Student: A methionine stands out among the helical residues at this site on the target, a DUF86 domain-containing protein from Phaeodactylibacter sp. The binder is a nanobody.

The target sequence is MRRKPQDKERLEHILEAANNIQEFTEGVSYEEYLQNKVLQYAIVKNFEIIGEAAHHLTKELKEKTKDKIEWRKITAFRHILVHDYWMIDFETVWNSKETKLDSLIEEVEKVIAGL

The starting nanobody is QVQLQESGGGLVQAGGSLRLSCAASERTDSLGAMGWFRQGPGKEREFAAAIRILVDITYYADSVKGRFTISRDNDKNTVYLQMNSLKPDDTAVYYCAAIRDELVPGVNLPEKYDYWGQGTQVTVSS

How should I read the positions and results?

Tutor: Numbering is sequential along each chain, with no antibody scheme. Residues from R72 to T92, including that methionine, M87, are the target's; all others we discuss are the binder's. Every structure and change in binding is computed, not measured.

Student: Take S30D, Y59T and P105H. S30 in CDR1 has no steady partner, Y59 in CDR2 packs against M87, and P105 in CDR3 grazes H83 and D84. What is the verdict?

Tutor: Strongly beneficial, by prediction, so this becomes the parent sequence. H105 hydrogen-bonds to H79 and packs against H79 and H83, while T59 only brushes M87 and D30 has no steady partner. Histidine's polar ring plausibly helps, though no replacement is isolated.

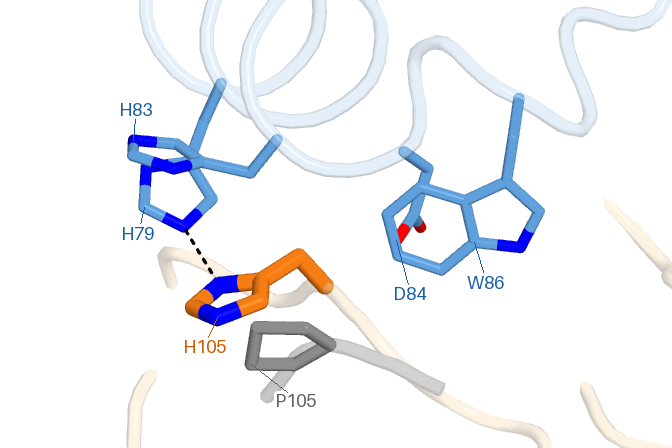
P105H is shown with H79, H83, D84 and W86, the old side chain in gray, the new in orange and target residues in blue. Only one of the repeated predictions is pictured each time, with dashes for its possible hydrogen bonds; the description keeps to bonds found in a majority of the models.

Student: R52 in CDR2 touches I80 and forms a salt bridge with D84. L54 rests on R72 and K73, and L103 on A76 and H79. Is the R52L, L54V, L103I variant a better binder?

Tutor: No, it is predicted to be much poorer. L52 keeps I80 but cannot pair with D84. V54 adds A76, while I103 loses A76 and its backbone hydrogen bond to H79. Those lost polar contacts may matter.

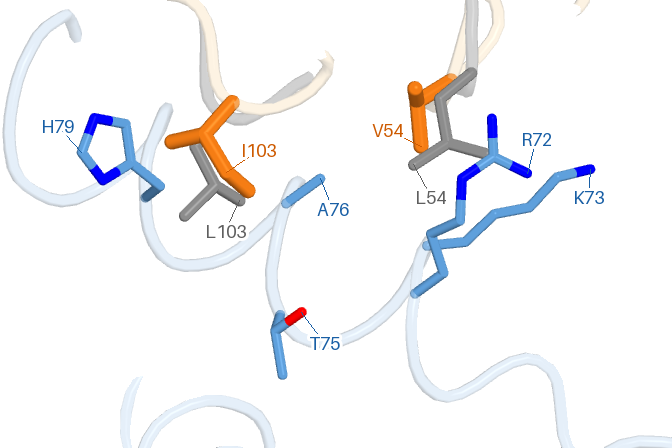
L54V and L103I appear with R72, K73, T75, A76 and H79.

Student: E102 in CDR3 forms a salt bridge with R72, as R52 does with D84. If the parent sequence acquires R52V and E102W, which way does binding move?

Tutor: Sharply downward, the prediction says. No reliable pose emerges, so the new contacts are unknown. Removing both charge pairs is a plausible cause.

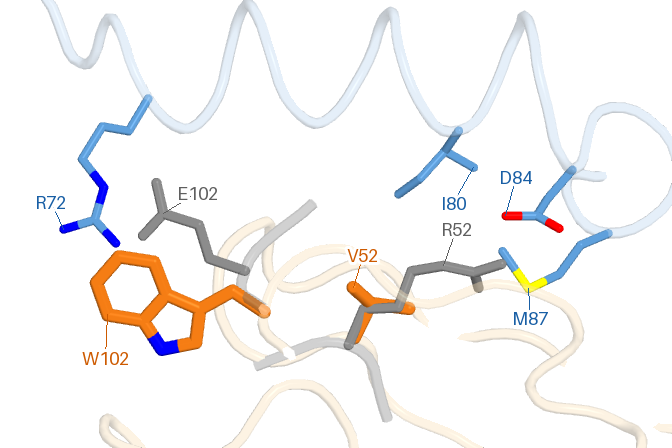
E102W and R52V appear with R72, I80, D84 and M87.

Student: What is the verdict on R52Y with H105P? R52 holds I80 and D84, and H105 engages H79 and H83.

Tutor: Beneficial in the model, and both are carried forward. Y52 packs against I80, D84 and I88 and hydrogen-bonds to D84. P105 has no steady contact, but framework F47 reaches M87, V55 reaches F77, and T59 bonds to the M87 backbone. Tyrosine probably suits this mixed surface, offering a ring for the isoleucines and a hydroxyl for the aspartate.

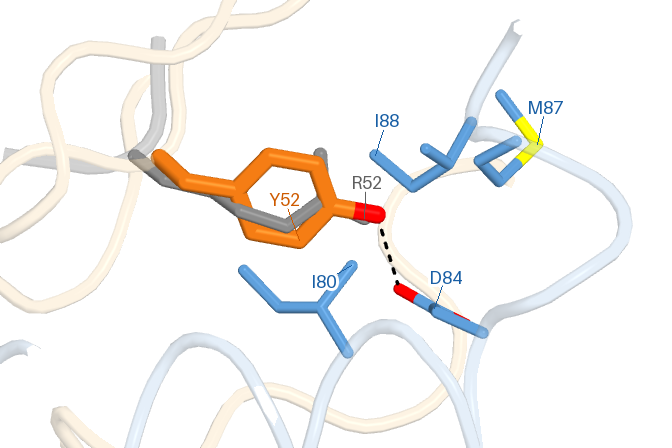
R52Y appears with I80, D84, M87 and I88.

Student: E102 pairs with R72. V107 touches M87 and bonds through its backbone to D84, while N108 packs against W86 and M87 and hydrogen-bonds to W86. Does the E102D, V107G, N108V variant bind better?

Tutor: No, far worse, as modelled. D102 keeps the salt bridge, but G107 loses M87 and the D84 bond, and V108 packs without a hydrogen bond. Glycine may leave the loop too flexible.

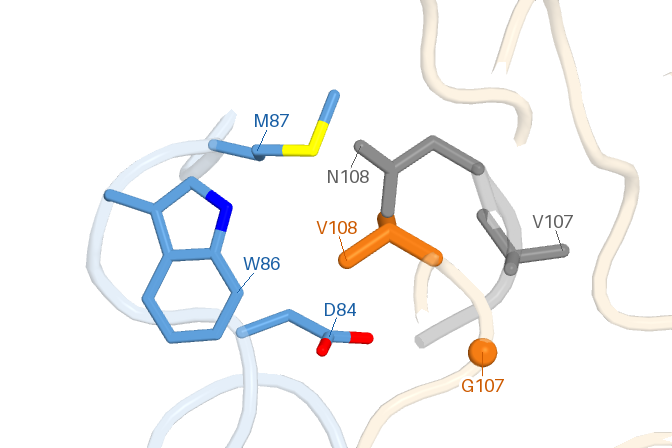
N108V and V107G appear with D84, W86 and M87.

Student: Suppose we add Y52M, L103Y and N108W. Y52 bonds to D84, L103 lies against A76 and H79, and N108 meets W86 and M87. Where does binding go?

Tutor: The prediction is steeply downward, with no dependable pose. Methionine lacks the hydroxyl, and the two large rings might crowd the helical surface.

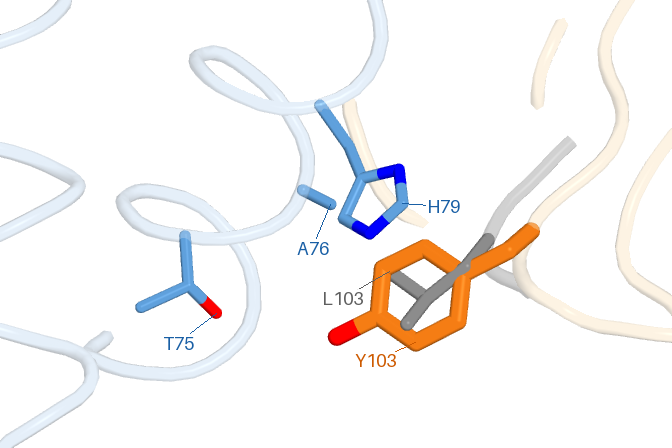
L103Y appears with T75, A76 and H79.

Student: In CDR2, L54 touches R72 and K73, and I57 touches F77 and T92. Your verdict on L54W with I57T?

Tutor: Predicted to be very detrimental, and the complex cannot be placed with confidence. Tryptophan may be too bulky, while threonine offers F77 less hydrophobic surface.

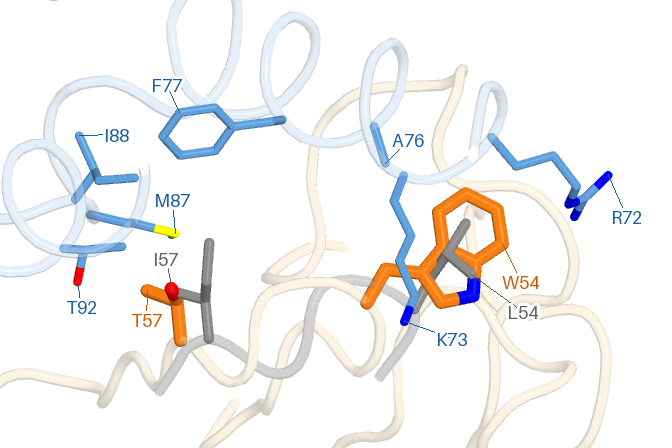
L54W and I57T appear with R72, K73, A76, F77, M87, I88 and T92.

Student: Is L54W with T59I and V107Q an improvement on the parent sequence? L54 rests on R72 and K73, while T59 and V107 touch M87 and bond to the M87 backbone and D84 respectively.

Tutor: No, predicted binding is much poorer, again without a trustworthy pose. Isoleucine lacks threonine's hydroxyl, and glutamine puts a polar group near M87. L54W recurs, making it suspect, but it is never tested alone.

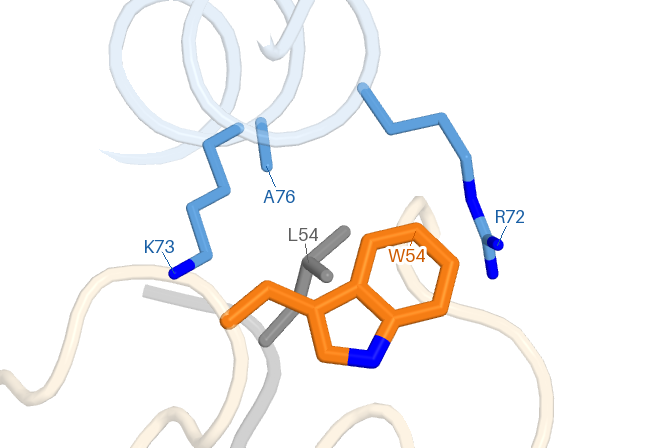
L54W appears with R72, K73 and A76.

Student: Y52 covers I80, D84 and I88, T59 bonds to M87, and V104 skims H79 and D84. Which direction would Y52R, T59Y and V104A take binding?

Tutor: Well downward, by prediction. R52 restores the salt bridge but misses I88, Y59 touches M87 without the hydrogen bond, and A104 grazes D84. F47 and V55 also lose contacts. The charge pair apparently cannot offset these losses.

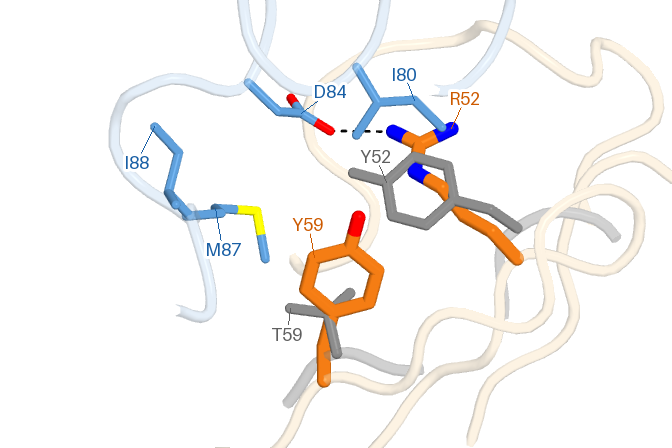
Y52R and T59Y appear with I80, D84, M87 and I88.

Student: And the verdict on Y52R and V104A with N108A? Y52 and V104 start as before, and N108 bonds to W86 and touches M87.

Tutor: Heavily detrimental in the model. R52 pairs with D84, A104 has no steady contact, and A108 keeps only M87. The hydrogen bonds from T59 and V107 vanish too, suggesting that the loops settle less snugly.

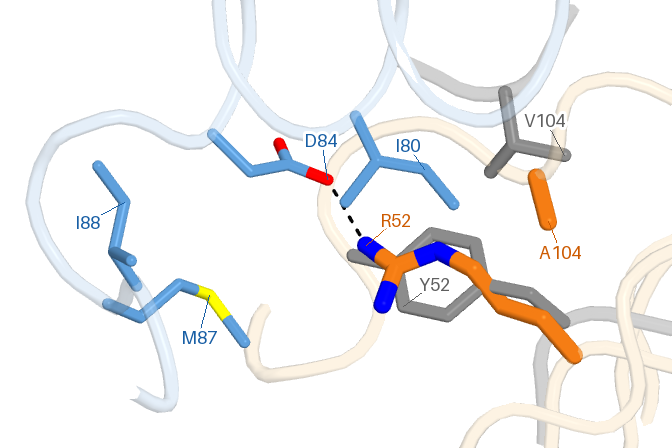
Y52R and V104A appear with I80, D84, M87 and I88.

Student: L31 in CDR1, and P105 and L109 in CDR3, have no steady partners. Does the L31S, P105H, L109R variant make a better binder?

Tutor: Yes, it is predicted to, and it becomes the parent sequence. H105 bonds to H79 and packs against H79, H83 and D84. S31 brushes R72 and D30 gains a salt bridge to it, although N108 loses its W86 bond. R109 has no steady contact. Histidine and the extra charge pair are plausible contributors.

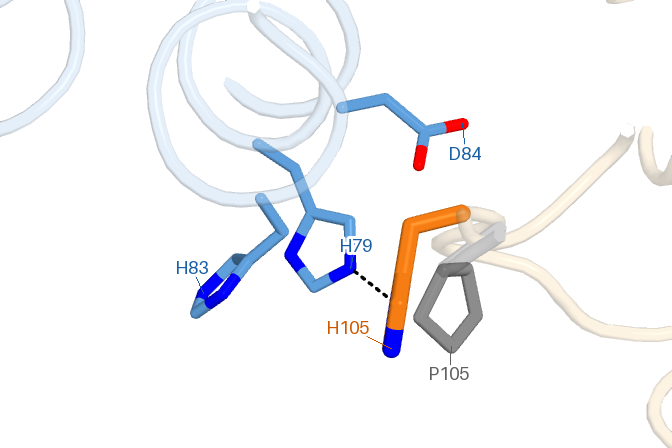
P105H appears with H79, H83 and D84.

Student: Now S31 grazes R72, Y52 holds I80 and D84, and L103 touches A76 and H79. With S31F, Y52R and L103D, which way does binding move?

Tutor: Far downward, as computed. F31 finds no steady partner, and the D30 salt bridge disappears. R52 pairs with D84, but F47 leaves M87. D103 makes a backbone bond to H79 yet loses A76, whose methyl group probably prefers a nonpolar neighbour.

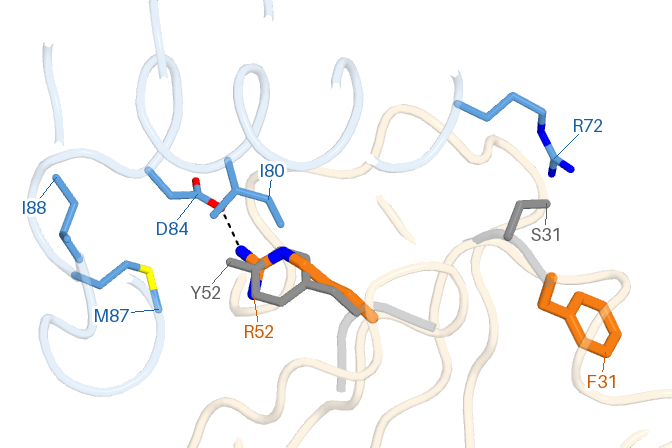
Y52R and S31F appear with R72, I80, D84, M87 and I88.

Student: L54 lies against R72 and K73, E102 pairs with R72, and H105 bonds to H79. What is the verdict on L54F, E102G and H105Y?

Tutor: Very detrimental, by prediction. F54 trades K73 for A76, G102 loses the salt bridge, and Y105 keeps H83 and D84 but not H79. The added rings seemingly cannot make up for the missing polar contacts.

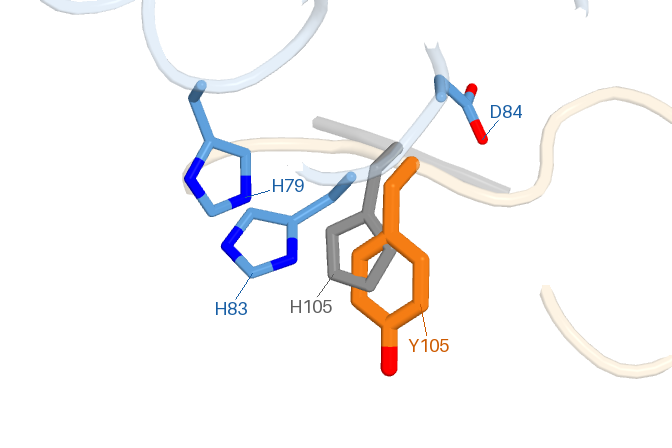
H105Y appears with H79, H83 and D84.

Student: T59 bonds to the M87 backbone, and L103 packs against A76 and H79. Does T59N with L103I bind better?

Tutor: No, it is predicted to bind much worse. N59 touches M87 without the hydrogen bond, I103 adds T75, and Y52 loses its packing against D84. The lost bond may contribute, but the contacts hardly explain so large a drop.

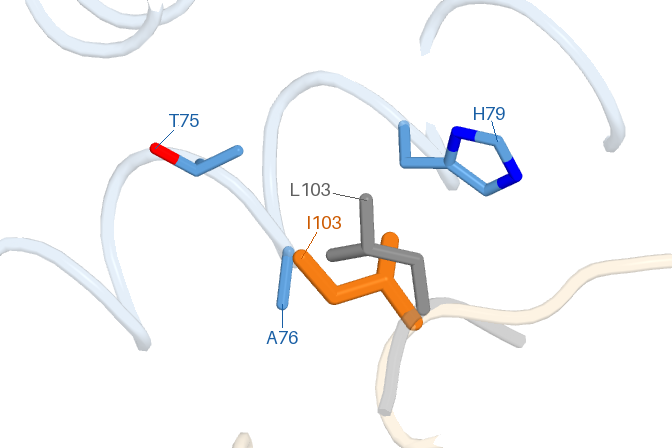
L103I appears with T75, A76 and H79.

Student: L54 touches R72 and K73. G106 and V107 both bond to D84 through their backbones, and V107 also meets M87. Where would L54V, G106N and V107S send binding?

Tutor: Sharply downward in the model. V54 adds A76 and N106 keeps its bond, but S107 loses steady contact. D30 also leaves R72, and F47 leaves M87. Stripping hydrophobic cover from the methionine probably hurts.

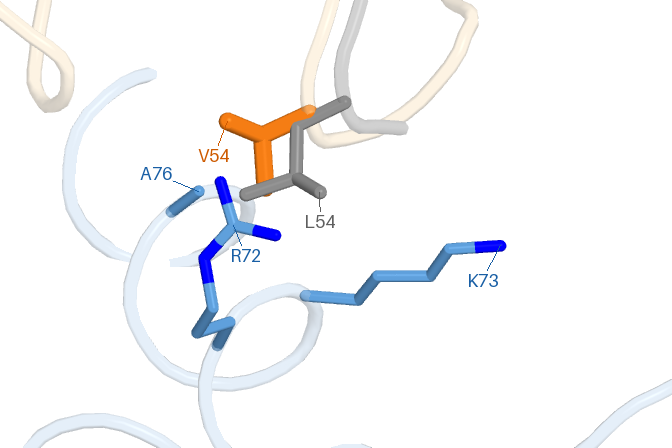
L54V appears with R72, K73 and A76.

Student: Y52 packs against I80 and bonds to D84, while V104 skims H79 and I80. Your verdict on Y52L with V104Y?

Tutor: Predicted to be strongly detrimental. L52 touches I80 and M87, and Y104 makes a backbone bond to H79. However, position 52 no longer bonds to D84, nor T59 to M87, so the new packing looks like a poor exchange.

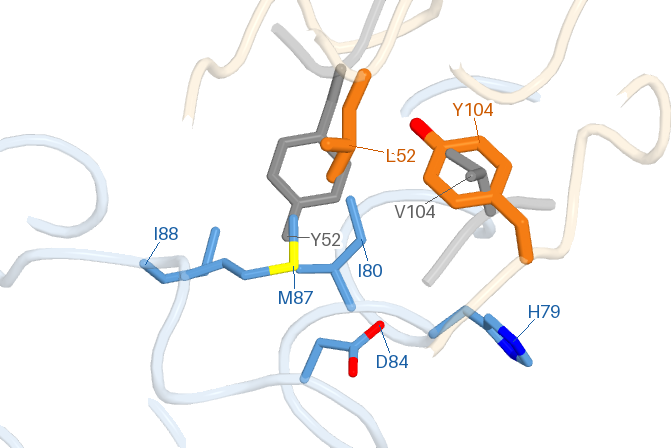
Y52L and V104Y appear with H79, I80, D84, M87 and I88.

Student: Which design is best overall?

Tutor: The one carrying S30D, L31S, R52Y, Y59T, P105H and L109R. It is predicted to bind far better than the start, with a confidently modelled interface.

Its sequence is QVQLQESGGGLVQAGGSLRLSCAASERTDDSGAMGWFRQGPGKEREFAAAIYILVDITTYADSVKGRFTISRDNDKNTVYLQMNSLKPDDTAVYYCAAIRDELVHGVNRPEKYDYWGQGTQVTVSS

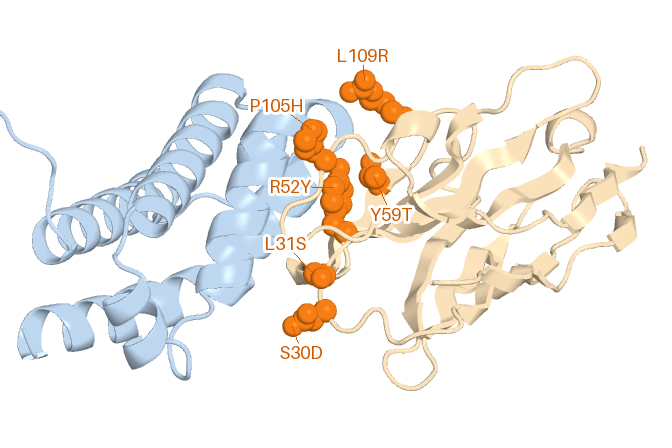
The whole final complex shows the target in pale blue and the binder in pale orange, with side chains that differ from the start as orange spheres.

Student: So what does this target want?

Tutor: The predictions favor hydrogen bonds set within close packing. D84 takes bonds from Y52, whose ring also covers I80, and from the backbones of G106 and V107. M87 is surrounded by F47, V107 and N108, with a small hydroxyl-bearing residue, T59, bonding to its backbone. H105 suits H79 and H83, although one improvement comes without it. Acidic D30 and E102 meet R72, while aliphatic L54, V55, I57 and L103 cover the stretch from R72 to H79.

The predictions disfavor variants that give up Y52 or T59, remove the charge at 102, put large rings at 54, or replace L103 or V107. Because the replacements always come in groups, each of these preferences remains an inference.